The surface that this nanobody covers on a cupin domain-containing protein from Halomonas is made of β-strands and adjoining loops, with nonpolar side chains set among polar and charged ones. All structures and binding effects described here are predictions and may be mistaken.

Target sequence: MTRPQASSQEQINNDQVIVTRWDFPPGAETGWHRHAHDYVIVPIHDGVMLLETSDGHREVTLQAGVCYNRLEGTEHNVINNSETPFSFVEVELK

Starting nanobody: QVQLVESGGGLVQAGGSLRLSCAASGIISSINNMGWYRQAPGKERELVAGILSLSGSTYYADSVKGRFTISRDNAKNTVYLQMNSLKPEDTAVYYCAASLFPDPEYYYWGQGTQVTVSS

Numbering is sequential along each chain and follows no antibody scheme. At the start, the binder's CDR1 and CDR2 meet target D46, V48, T61 and Q63, while CDR3 lies across the target strand around E59 and reaches V66, Y68 and R70. Each design alters the template, the best binder so far, and replaces it only by improving on it.

Were the binder to take on N33R, the predicted result would be a loss of binding. In CDR1, N33 rests against target T61 and hydrogen-bonds to it. With arginine the complex cannot be modelled reliably; the long, positive side chain may not suit so close a contact.

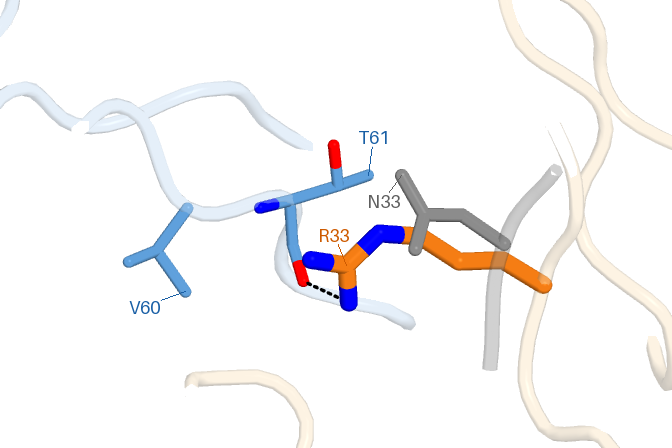
N33R near target V60 and T61, with the old side chain gray, the new one orange and target residues blue. These views use one predicted model apiece and draw its polar contacts as dashes; the description keeps to bonds found in a majority of the models.

In the presence of L54Y, predicted binding appears diminished. L54, in CDR2, leans on target Q63 and hydrogen-bonds to it through its own backbone. Tyrosine leaves the binder's placement uncertain, perhaps because its large ring disturbs that approach.

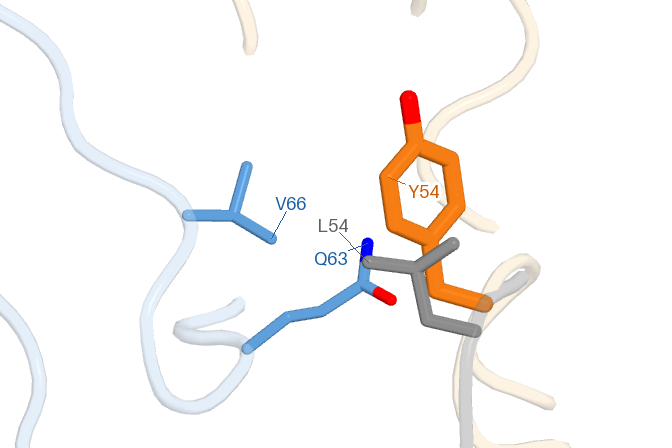
L54Y near target Q63 and V66.

Once P104V is made, the binder is expected to grip more loosely than the template. This CDR3 proline sits against target V60 and Y68, and valine yields no dependable arrangement. Both are nonpolar, so the ring's shape or its restraint of the backbone probably matters.

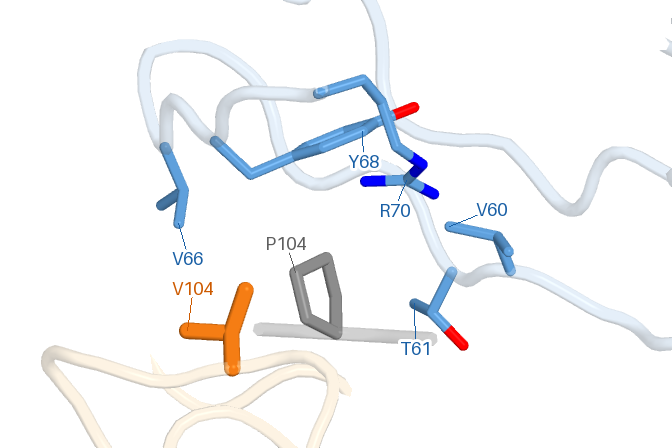
P104V with target V60, T61, V66, Y68 and R70.

Computationally, the binder carrying P102M binds favorably and becomes the template. Either side chain at this CDR3 position only grazes target Y68, and a salt bridge from binder K65 to target E83 disappears. The contacts do not explain the gain.

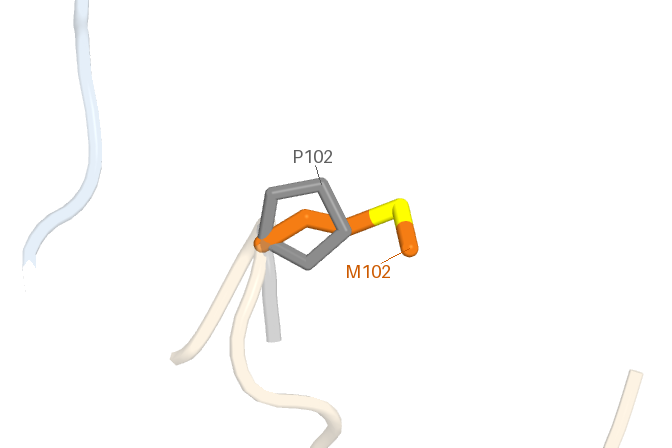
P102M, with no target residue near enough to draw.

Y107F is predicted to cause a large loss of binding. In CDR3, Y107 lies against target E59 and hydrogen-bonds to its backbone. Phenylalanine lacks only the hydroxyl, yet no trustworthy complex emerges, which suggests that this bond anchors the loop.

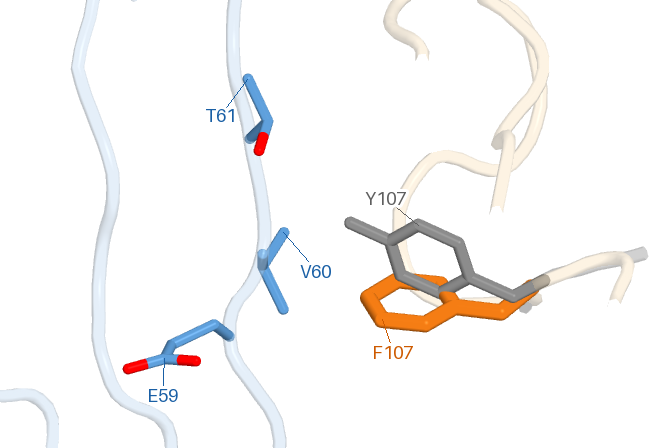
Y107F beside target E59, V60 and T61.

With S53A/Y59T, modelled binding appears greatly diminished. In the template's CDR2, S53 hydrogen-bonds to target Q63, while Y59 touches target V48 and hydrogen-bonds to T61. The design removes a hydroxyl and shortens a long side chain, and its placement is unresolved. Either change could be responsible.

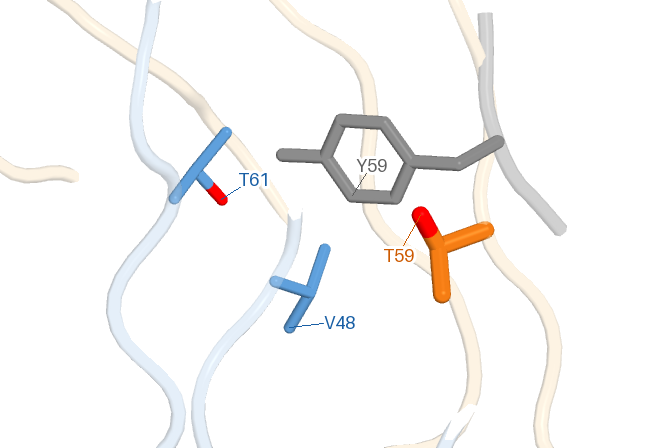
Y59T near target V48 and T61.

Once L52R is made, the binder is predicted to grip more tightly, and the change is kept. Leucine at this CDR2 position touches target D46, T61 and Q63. Arginine preserves those contacts and adds hydrogen bonds to the backbone of target G47 and L62. Its long stem can apparently do leucine's job while its tip reaches polar partners.

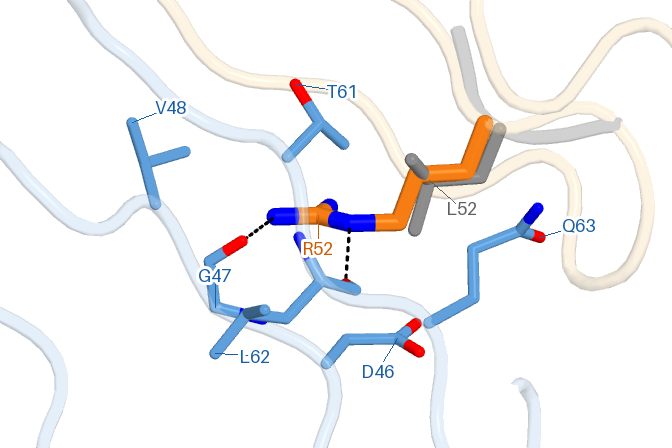
L52R among target D46, G47, V48, T61, L62 and Q63.

In the computation, L54H compares unfavorably with the template. Histidine still touches target Q63, hydrogen-bonding through its side chain where leucine uses the backbone, but the binder shifts. Binder E105 gains contacts with target M49 and Y68, while N32 loses its backbone bond to target Q63 and Y37 its bond to target E59. The losses seem to outweigh the gains.

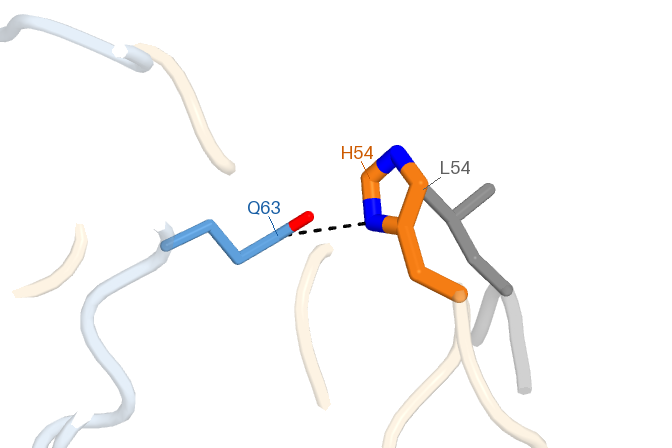
L54H beside target Q63, with the old binder laid onto the new pose.

Were the binder to take on F101Q, the expected result would be improved binding, so this design becomes the template. Glutamine touches target V66 from CDR3, as phenylalanine does. The binder resettles: N32 gives up its bonds to target Q63 and leans on T61, while R52 reaches target V48 and forms a salt bridge with E59. The benefit may come from this repositioning.

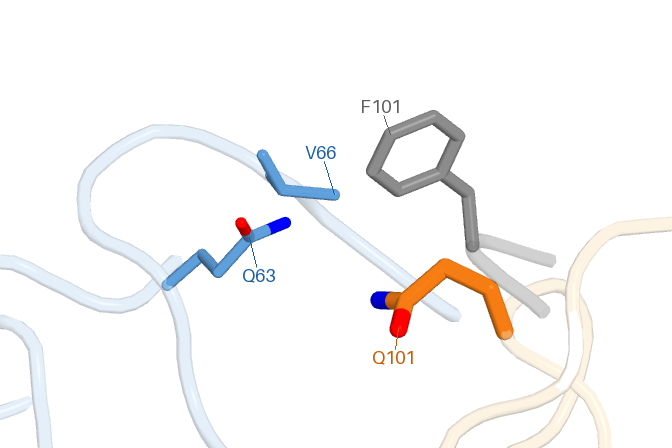
F101Q near target Q63 and V66.

In the presence of N33D/L54H, predicted binding appears enhanced, and both changes join the template. D33 keeps the hydrogen bond to the side chain of target T61 and adds one to its backbone, a natural role for a carboxylate. Binder R52 also bonds to T61, and H54 touches target Q63 as leucine does. The earlier loss with L54H makes aspartate the tempting explanation, but the template has since changed and neither is tested alone here.

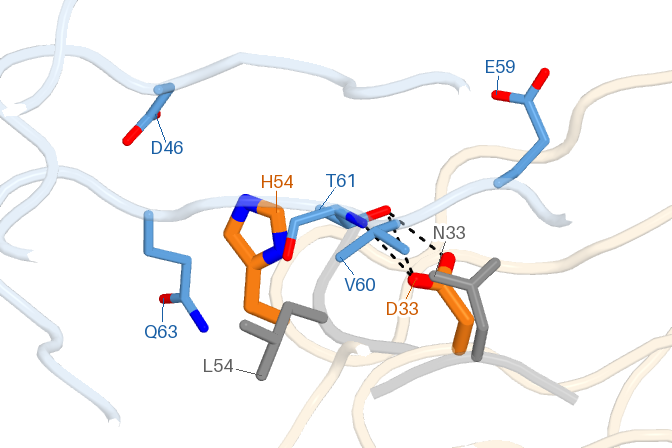
N33D/L54H with target D46, E59, V60, T61 and Q63.

Once R52S is made, the modelled grip is looser than the template's. Serine still touches target T61 but loses arginine's hydrogen bond to it and the contact with V48, presumably for lack of reach. Binder D33 settles against T61 and Y37 bonds to target E59, without making up the difference.

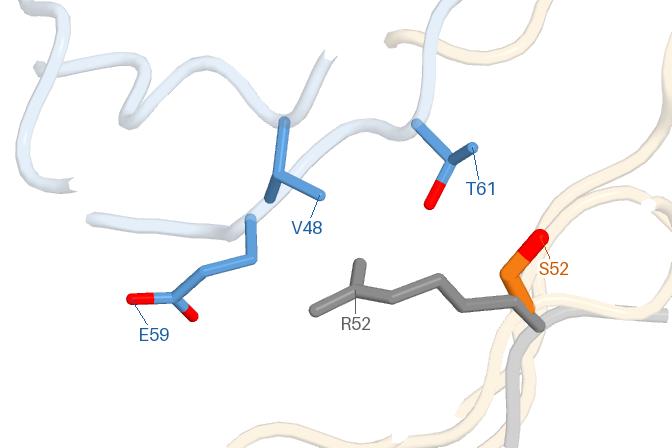
R52S near target V48, E59 and T61.

Computationally, the binder carrying M102T binds comparably to the template, which keeps methionine. That side chain brushes target Y68 and N69, and threonine brushes Y68 alone. So light a contact seems to demand no particular fit.

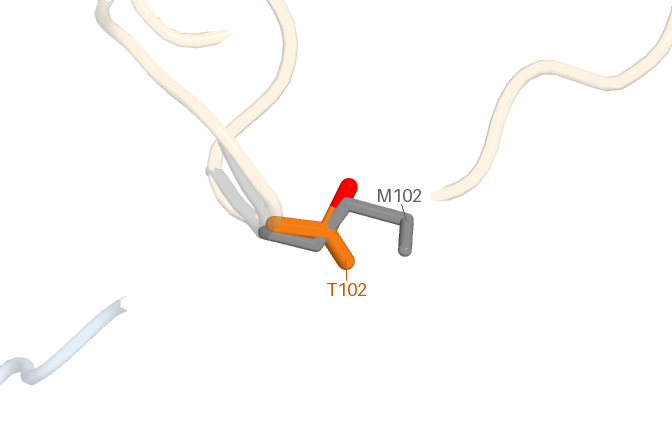
M102T, with no target residue close enough to show.

Were the binder to take on I28T, predicted binding would be essentially unchanged, so isoleucine stays. Neither residue at this CDR1 position keeps in touch with the target, which probably explains why the added polarity matters little.

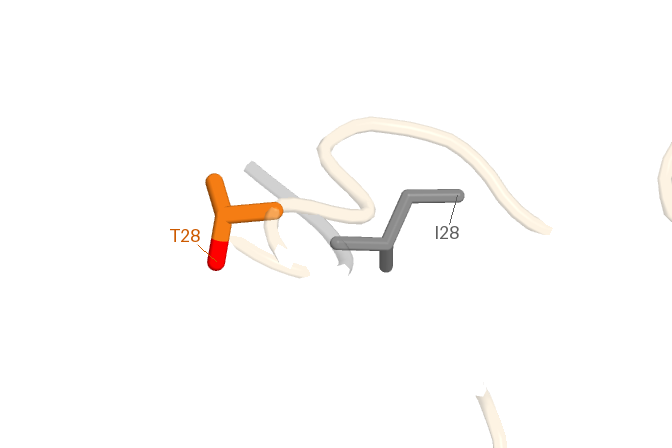
I28T, with no target residue within drawing range.

With E105Q, computed binding appears sharply diminished. From CDR3, E105 nestles among target M49, L51, V60 and Y68, hydrogen-bonds to Y68 and forms a salt bridge with R70, while its backbone bonds to target R58. Glutamine has nearly the same shape but gives no credible complex, pointing to the negative charge as the key property.

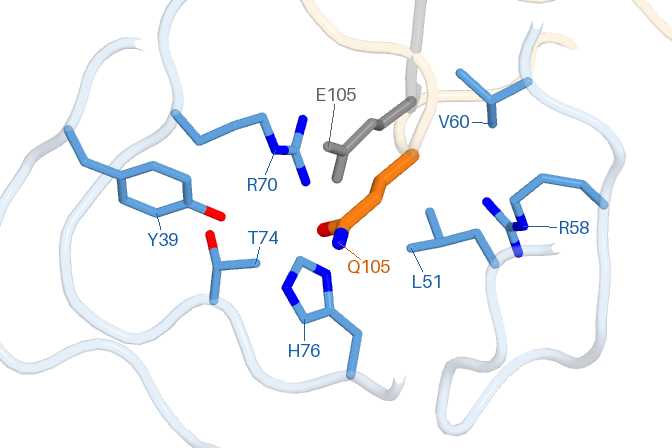
E105Q laid onto the earlier design's pose, with target Y39, L51, R58, V60, R70, T74 and H76.

Once H54N is made, the binder is expected to hold the target more loosely. Both side chains touch target Q63, so the contacts offer no clear reason, although the smaller amide may cover it less well.

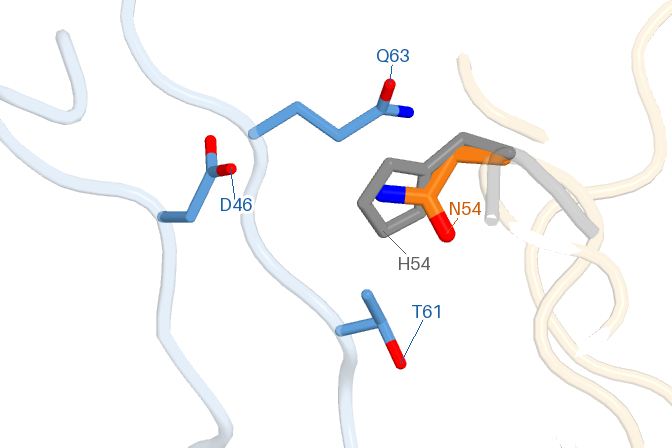
H54N near target D46, T61 and Q63.

In the model, R52T compares very unfavorably with the template. Arginine spans target V48 and T61, hydrogen-bonding to the latter, whereas threonine leaves the binder without a convincing placement. As with serine, a short side chain seems a poor substitute.

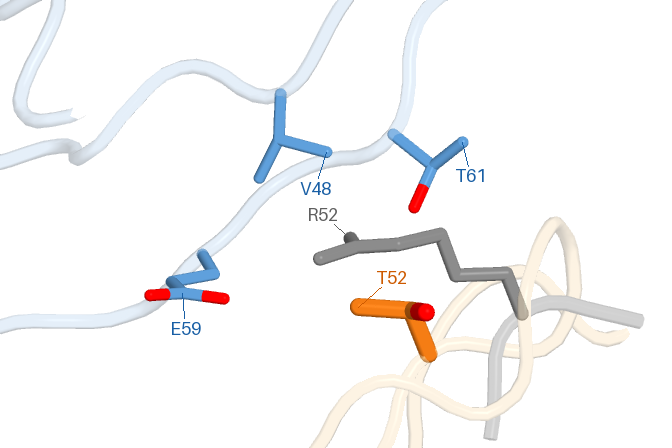
R52T with target V48, E59 and T61.

Y59I/Y107Q is predicted to bring a large loss of binding. Binder Y59 now rests on target E59, while Y107 lies against target R58 and bonds to the backbone of E59. Without these rings, the complex is poorly defined. The result agrees with Y107F, though the two changes cannot be separated.

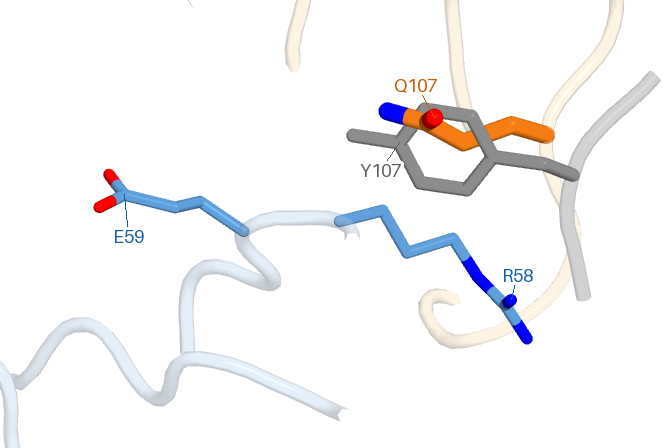
Y107Q beside target R58 and E59.

In the presence of R52T/Y59D, predicted binding appears diminished. T52 touches and hydrogen-bonds to target T61 but misses V48, and binder D59 replaces a ring contact with a negative charge near target E59, where repulsion is likely. Why the pair loses less than R52T alone is unclear.

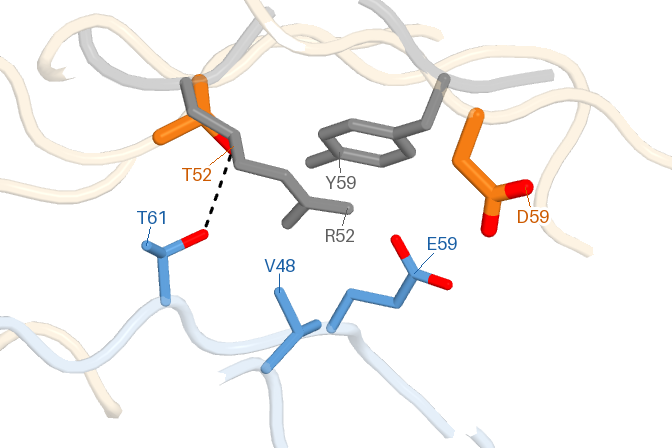
R52T/Y59D near target V48, E59 and T61.

Once N32Q/R52L is made, the expected grip is far looser. In CDR1, N32 hydrogen-bonds to the backbone of target T61, and R52 also bonds to that residue. Glutamine lengthens one partner and leucine removes the other's polar tip, and no reliable complex results. Both may contribute.

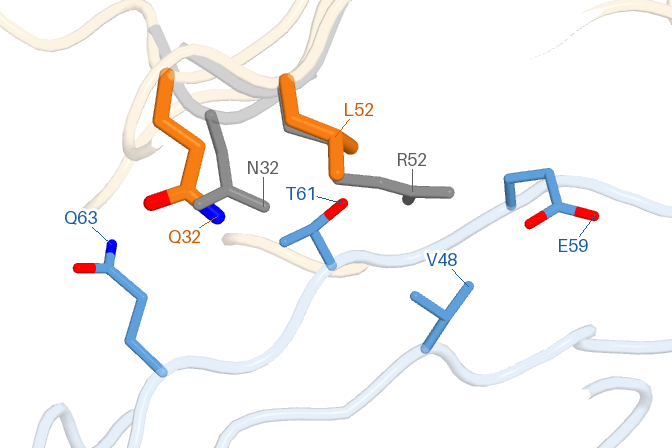
N32Q/R52L laid onto the earlier design's pose, with target V48, E59, T61 and Q63.

The best design overall combines N33D/L52R/L54H/F101Q/P102M. It is predicted to bind far better than the starting nanobody, with a confidently modelled interface.

Final sequence: QVQLVESGGGLVQAGGSLRLSCAASGIISSINDMGWYRQAPGKERELVAGIRSHSGSTYYADSVKGRFTISRDNAKNTVYLQMNSLKPEDTAVYYCAASLQMDPEYYYWGQGTQVTVSS

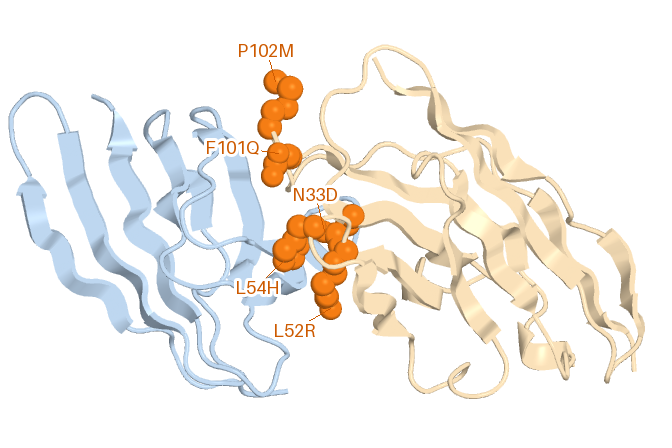
The final complex, with the target pale blue, the binder pale orange and the side chains that differ from the start as orange spheres.

The predictions favor a binder that hydrogen-bonds along the target strand from R58 to T61 and places acidic side chains by target R70. In CDR3, this means glutamate at 105, joined at R70 by D103; proline at 104, against target V60 and Y68; and tyrosine at 107, with its hydroxyl on the backbone of target E59. Around target T61, they favor short hydrogen-bonding residues, N32 and D33, together with a long arginine at 52 that also reaches target V48. Binder Y59 covers target E59, glutamine is preferred to phenylalanine at 101, and histidine at 54 meets target Q63, though it succeeds only in a later template alongside D33. Binder positions 28 and 102 tolerate threonine.

The changes to avoid, according to these predictions, are neutralizing E105, removing the hydroxyl of Y107, replacing P104 with valine, shortening R52, and putting arginine at 33 or tyrosine or asparagine at 54. An acidic side chain facing target E59 also looks unwise, though it is never tested alone.